A methionine on a strand of HypA, a hydrogenase maturation factor from Helicobacter, offers a binder both a greasy side chain to lean on and a backbone to pair with. Charged residues lie near it, and a helix forms the other side of the site.

The target sequence is: MHEYSVVTALLEQCDHYALESSAREIERVVVGIGEHSGIESALLQSAFETFKEESIYAKHAHLEIQIQPIMLACSSCGTSSTPEEQSYATCPKCASKSVRITQGRDMLLLRLEMLE

The starting binder is this nanobody: QVQLVESGGGLVQAGGSLRLSCAASGATYRILSVTWFRQAPGKEREFVAAVFTGSDYTTYLPSVKGRFTISRDNAKNTVYLQMSSLKPEDTAVYYCGGGKALIAISPESIDYWGQGTQVTVSS

Predicted starting complex, target first:
């Protein structure tokens, strides 16, 4: 299950971040999960609760998941928008096919809340 | 500051091999993964391969899986892309990138970019 691999990598980097910041404890880990990232939020949450016990700084941390919607950027009209009717290839404002996905496929560490 | 520097590009015949390097310096703990992208003329930057800096988990663009291998050397803060069985379609500028994204399919999720290294595969 790739959610387990993602969580272990996330927690290892959280510990490095806390160490480099001279923190004593991480209280909250806030992640952005793209709606088309292939990461299932409930599985990620469960994996986090399991593996945080092995972390130096995140044993008592809470994971907050923020779902990030698909966003499109149109190079023709400059509009940033959400897709209409599940179309990812057409600008909903000007109908141009010069669009690209700028958000919604990724996973990001948005914030760490730490005690000093 | 975080800096990423690519090296190892060049001209190679089809079927040949190259190894690219991405050396990281500065506040490297801010890099959760290193991702290779490539950009052919007139095309968008395309995800190629990624490795987590906190584990050995790797992912690949399907068309390069089995031909390309991403790896890291933690002692040198360096990520490598070993490219084998190269095809003319692999011709592109290759960029490494990283930052707060653990999974970075979209170039917009990259905080720090290298300068790029040219790979040219002749037939």
């Amino acid at each position: 299950m790739h959610e387990y691999s993602v969580v272990t990598a996330l927690l290892e980097q959280c510990d490095h971040y806390a160490l480099e910041s001279s923190a004593r404890e991480i209280e909250r880990v806030v992640v952005g999960i793209g709606e088309h990232s292939g990461i299932e939020s409930a599985l990620l949450q469960s994996a986090f609760e399991t593996f945080k016990e092995e972390s130096i700084y995140a044993k008592h941390a809470h994971l907050e998941i923020q779902i990030q919607p698909i966003m499109l950027a149109c190079s023709s009209c400059g509009t940033s928008s959400t897709p209409e009717e599940q179309s990812y290839a057409t600008c909903p404002k000007c109908a141009s096919k010069s669009v690209r996905i700028t958000q919604g496929r990724d996973m990001l560490l948005l914030r760490l809340e730490m005690l000093e | 500051q975080v800096q990423l520097v690519e090296s190892g590009g060049g001209l190679v015949q089809a079927g040949g091999s190259l190894r690219l390097s991405c050396a990281a310096s500065g506040a490297t703990y801010r890099i959760l993964s290193v991702t290779w992208f490539r950009q052919a003329p007139g095309k968008e930057r395309e995800f190629v391969a990624a490795v987590f800096t906190g584990s050995d988990y790797t992912t690949y663009l399907p068309s390069v899986k089995g031909r390309f291998t991403i790896s890291r050397d933690n002692a040198k803060n360096t990520v490598y892309l070993q490219m084998s069985s190269l095809k003319p379609e692999d011709t592109a500028v290759y960029y490494c990138g990283g930052g707060k994204a653990l999974i970075a399919i979209s170039p917009e999720s990259i905080d720090y970019w290298g300068q790029g290294t040219q790979v040219t595969v002749s037939s």

Residues are numbered sequentially along each chain, without an antibody numbering scheme. The nanobody's CDR3 runs along target M107, L108 and L109, while CDR1 and CDR2 face the helix. All structures and binding effects described here are inferred by computation, and none has been measured. Each trial mutates the reference, meaning the best design so far, and its mutations are carried forward only if they improve on it.

Trial 1 combines L32→R, F52→L, Y57→H and A104→I, and is predicted to diminish binding greatly. In the reference, L32 rests against target Q13 and L109, while the rings of F52 and Y57 cover target H2, S5, V6 and A9. The variant cannot be placed reliably, so its contacts are unknown, and no single mutation can be blamed.

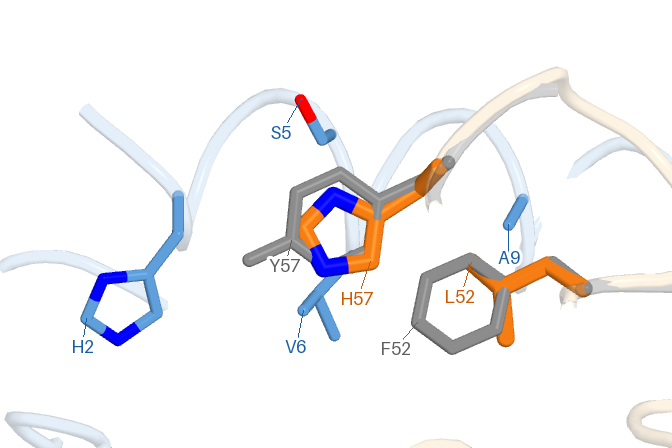
Y57→H and F52→L are overlaid on the reference pose near target H2, S5, V6 and A9, with old side chains gray, new ones orange and target residues blue. Each close-up shows one of several predicted models, with close polar atoms joined by dashes; the description keeps to bonds found in a majority of the models.

Trial 2 makes A101→W, which is predicted to diminish binding sharply. The alanine sits against target L108, and with tryptophan no dependable pose emerges. A bulky ring probably has no room where CDR3 lies so close to the strand.

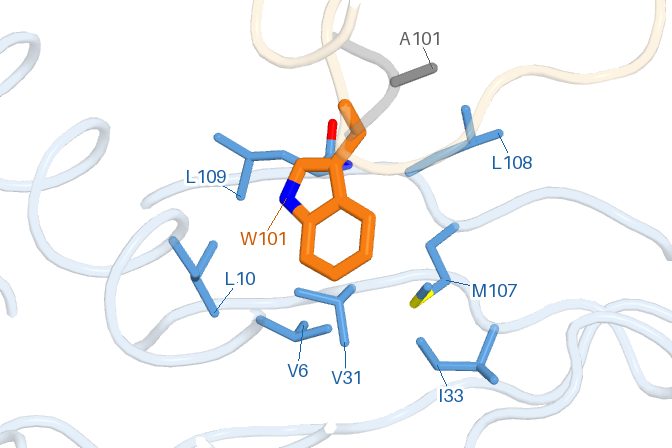
A101→W is shown with target M107, L108 and L109.

In trial 3, L102→N is predicted to diminish binding greatly. The leucine contacts target V6 and M107, and its backbone hydrogen-bonds to that of M107. The variant has no trustworthy pose, plausibly because a polar amide is a poor partner for these nonpolar side chains.

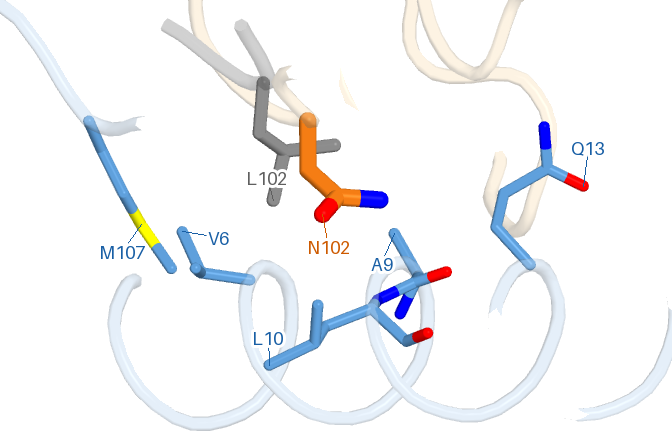
L102→N is overlaid on the reference pose near target V6, L10 and M107.

Trial 4 tests K100→G, and predicted binding diminishes steeply. The lysine lies against target L108 and pairs its backbone with target L109. Glycine could make the same backbone bond, so the uncertain placement of this variant may reflect lost packing or a floppier loop.

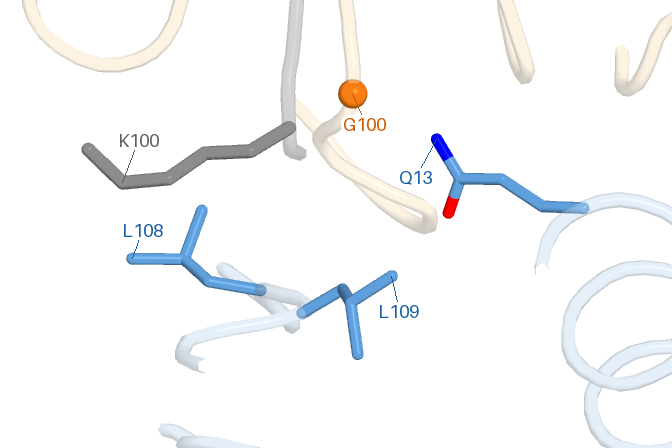
K100→G appears beside target Q13, L108 and L109.

S55→L, in trial 5, is predicted to diminish binding markedly. The serine only grazes target A9, yet the leucine variant finds no clear pose. Crowding is possible, but the contacts do not explain the loss.

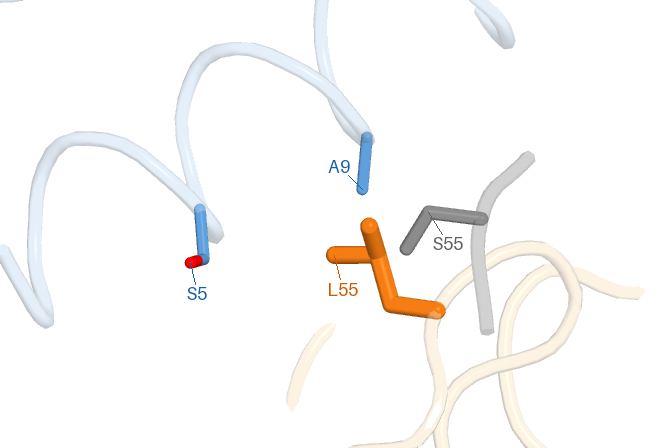
S55→L is shown with target S5 and A9.

Trial 6 introduces S106→R and is predicted to diminish binding greatly. The serine hydrogen-bonds to target D106 through both backbone and side chain. Arginine might seem a natural partner for aspartate, but the complex becomes uncertain. A short hydroxyl probably fits better than a long cation, especially with target R105 nearby.

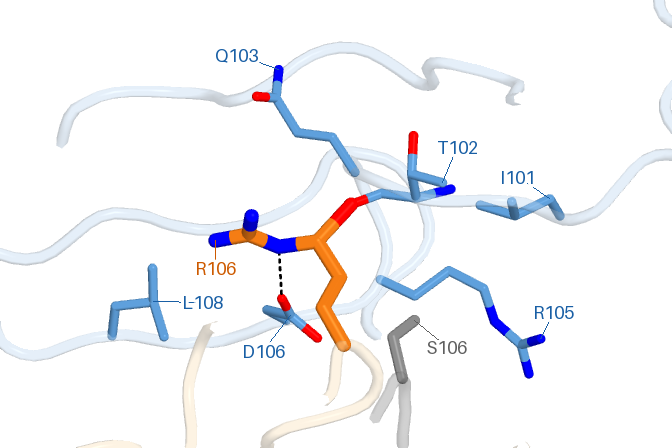
S106→R is drawn among target Q103, R105 and D106.

With L102→V, trial 7 is predicted to diminish binding severely. Valine keeps the hydrophobic character, but no reliable pose results. Taken with the asparagine result, this suggests that reaching target V6 and M107 takes leucine's length and shape as well as its greasiness.

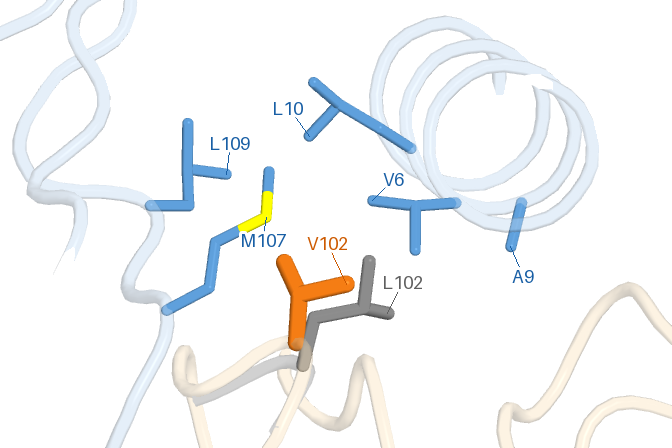
L102→V appears with target V6, L10 and M107.

Trial 8 makes T53→Y, and modelled binding diminishes greatly. The threonine hydrogen-bonds to target Q13, whereas the variant cannot be positioned with confidence. Tyrosine also has a hydroxyl, but presumably holds it too far out to serve the same role.

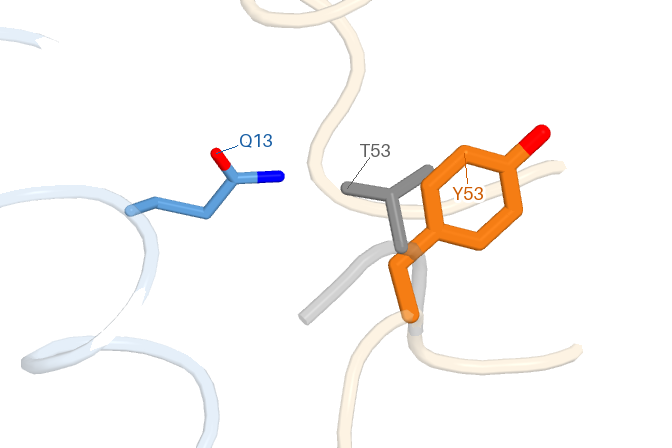
T53→Y is shown beside target Q13.

In trial 9, G54→N is predicted to boost binding. Glycine merely skims target A9, E12 and Q13, while asparagine rests against E12 and hydrogen-bonds to Q13. A modest amide seems to bridge the gap to this polar stretch of helix. The variant becomes the reference.

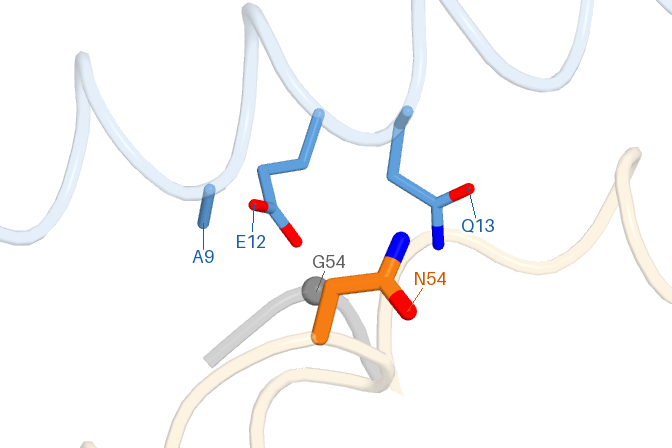
G54→N is shown with target A9, E12 and Q13.

Trial 10 tests E108→L, which is predicted to diminish binding sharply. The glutamate forms a salt bridge with target R100 and touches target T102. Leucine cannot pair with a charge, a likely reason that no convincing pose is found.

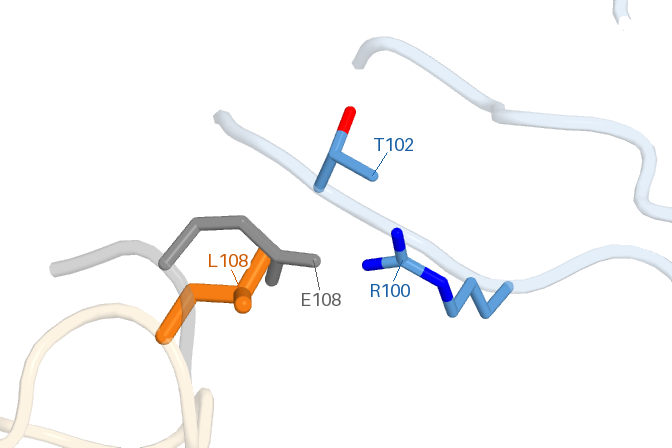
E108→L appears beside target R100 and T102.

Y57→H, alone in trial 11, is predicted to boost binding. In the reference, tyrosine hydrogen-bonds to target H2 and lies against H2 and S5, while histidine only brushes them. These lighter contacts do not explain the gain. H57 joins N54 in the reference, showing that a losing combination such as trial 1 can contain a useful mutation.

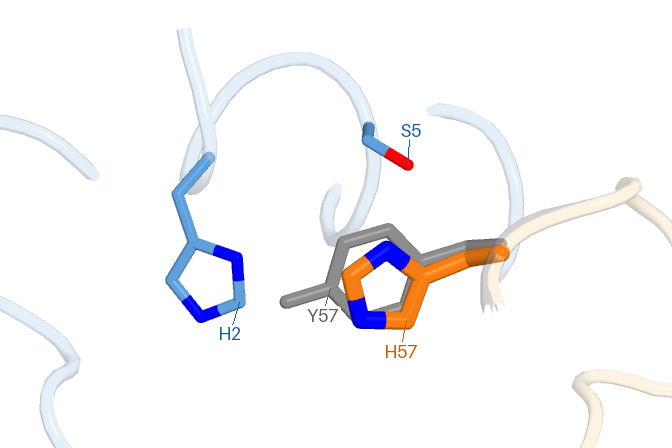
Y57→H is drawn with target H2 and S5.

Trial 12 combines T28→S, F52→N, E108→D and S109→R, and predicted binding diminishes greatly. No pose is secure enough to inspect. Asparagine may be too polar for target V6 and A9, and aspartate too short to reach target R100, but neither effect is isolated.

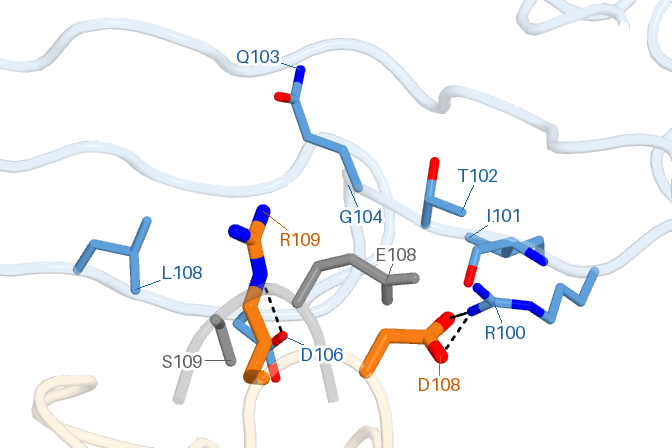
S109→R and E108→D are shown with target R100, T102 and D106.

In trial 13, Y29→F is predicted to leave binding about unchanged. Either ring lies against target Y17 and E20, and the backbone bond to target Q13 persists, although binder K100 loses its packing against target L109. The tyrosine hydroxyl appears dispensable, but without a gain the reference keeps Y29.

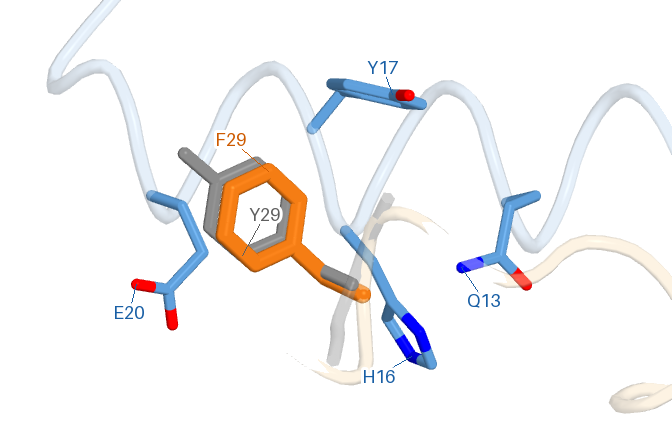
Y29→F appears with target Q13, Y17 and E20.

Trial 14 brings together Y29→F, R30→H, F52→Y and I105→L, which are predicted to diminish binding steeply. In the reference, R30 meets target Y17, F52 meets target V6 and A9, and I105 meets target R105. The variant's placement is unresolved. Since Y29→F alone is neutral, suspicion falls on the other mutations or their combination.

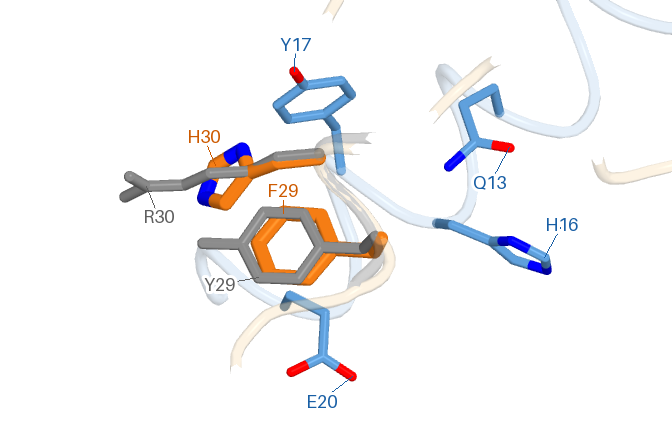
Y29→F and R30→H are overlaid on the reference pose near target Y17 and E20.

Y29→F, N54→G, K100→R and I105→M make up trial 15, and are predicted to diminish binding greatly. Glycine gives up the asparagine's hold on target E12 and Q13, and F29 lacks the backbone bond to Q13. The new arginine and methionine keep their backbone bonds, but packing against target L109 is lost, as is the side-chain bond from binder S106 to target D106. Undoing the gain of trial 9 probably contributes.

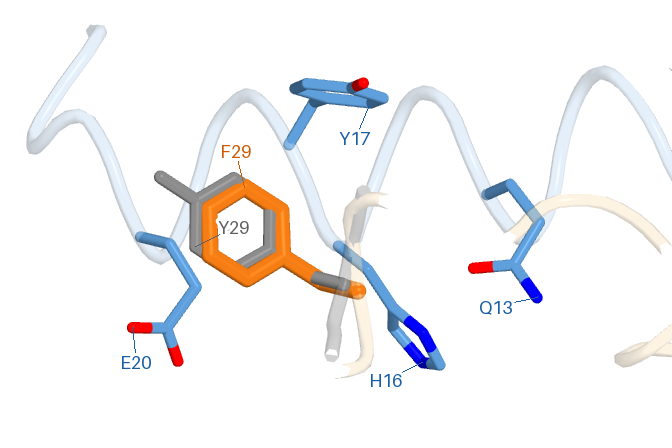
Y29→F is drawn beside target Q13, H16, Y17 and E20.

Trial 16 applies Y29→P, R30→H, S55→N and I105→V, and computed binding diminishes sharply. Proline, which has no backbone NH, loses the bond to target Q13 and touches target H16 in place of Y17 and E20. Binder N54 also loses its bond to Q13, and K100 its pairing with target L109. A new bond from N55 to the backbone of target S5 apparently cannot compensate.

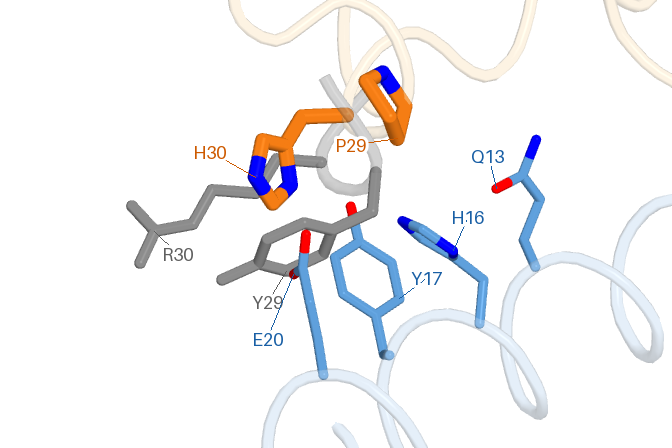
Y29→P and R30→H appear with target Q13, H16 and Y17.

Trial 17 combines L32→F, F52→M, I105→E and S109→V, and is predicted to boost binding. E105 keeps the backbone bond to target D106 and adds a salt bridge with target R105, while V109 extends its packing to target L108. F32 stays on target Q13 and trades L109 for H16, and M52 retains target V6 but not A9. Better matching of charge and nonpolar surface may outweigh Y29's lost contacts with target Q13, Y17 and E20, though no mutation can claim the credit alone. All four enter the reference.

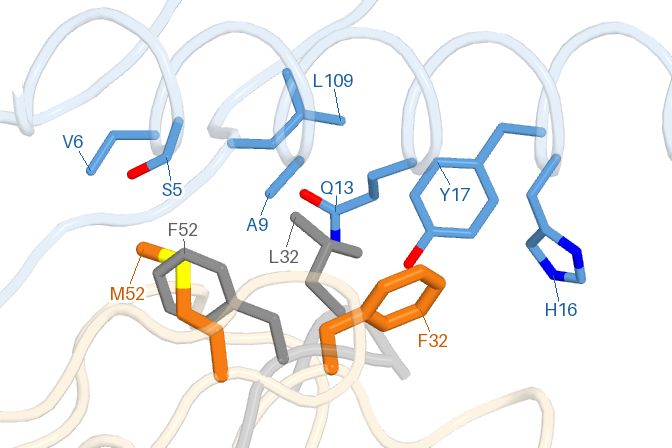
L32→F and F52→M are shown with target V6, A9, Q13 and H16.

In trial 18, F32→Y, I103→A, S106→K and V109→S are predicted to diminish binding greatly. Alanine surrenders the isoleucine's packing against target I39 and M107, along with the backbone pairing. Lysine loses the serine's side-chain bond to target D106 and brings a positive charge close to target R105. S109 bonds to D106 but leaves target L108, and Y32 moves to target Y17 and L109 as the pose shifts. Lost packing and repulsion plausibly both contribute.

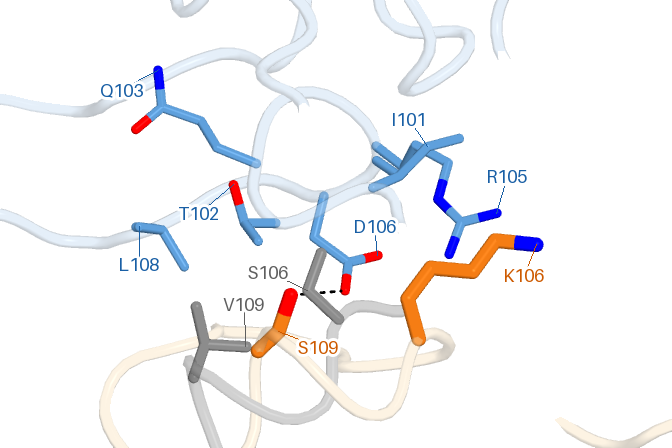
S106→K and V109→S are drawn with target R105, D106 and L108.

The best design comes from trial 17 and carries L32→F, F52→M, G54→N, Y57→H, I105→E and S109→V. Together these are predicted to boost binding greatly over the start, with a confidently modelled interface.

Its sequence is: QVQLVESGGGLVQAGGSLRLSCAASGATYRIFSVTWFRQAPGKEREFVAAVMTNSDHTTYLPSVKGRFTISRDNAKNTVYLQMSSLKPEDTAVYYCGGGKALIAESPEVIDYWGQGTQVTVSS

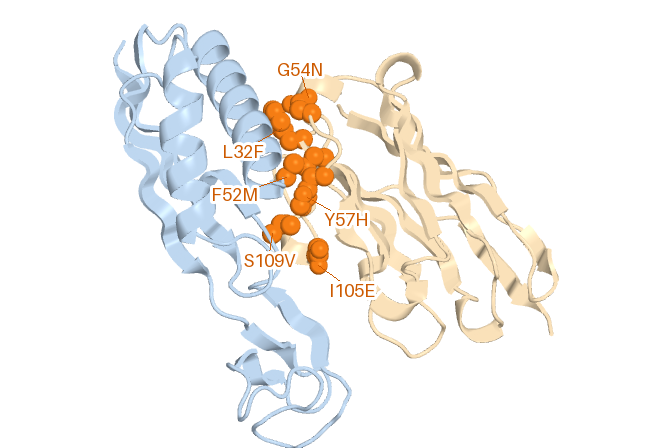
The whole final complex shows the target in pale blue and the binder in pale orange, with side chains that differ from the start as orange spheres.

The predictions favor a binder whose CDR3 pairs with the backbone of target M107 and covers the surrounding nonpolar surface with L102 and I103, supported by K100 and a small A101. Next to this core they favor matched polar partners: binder E108 for target R100, a short S106 for target D106 and, on the evidence of a combination, E105 for target R105. Along the helix they favor compact polar residues at binder positions 53 to 55 and histidine at 57. The hydrophobic F32, M52 and V109 are supported only as part of that same combination. The changes to avoid are added bulk at binder positions 53, 55 and 101, glycine at 100, shortened or polar core residues, positive charge at 106 and loss of the acid at 108.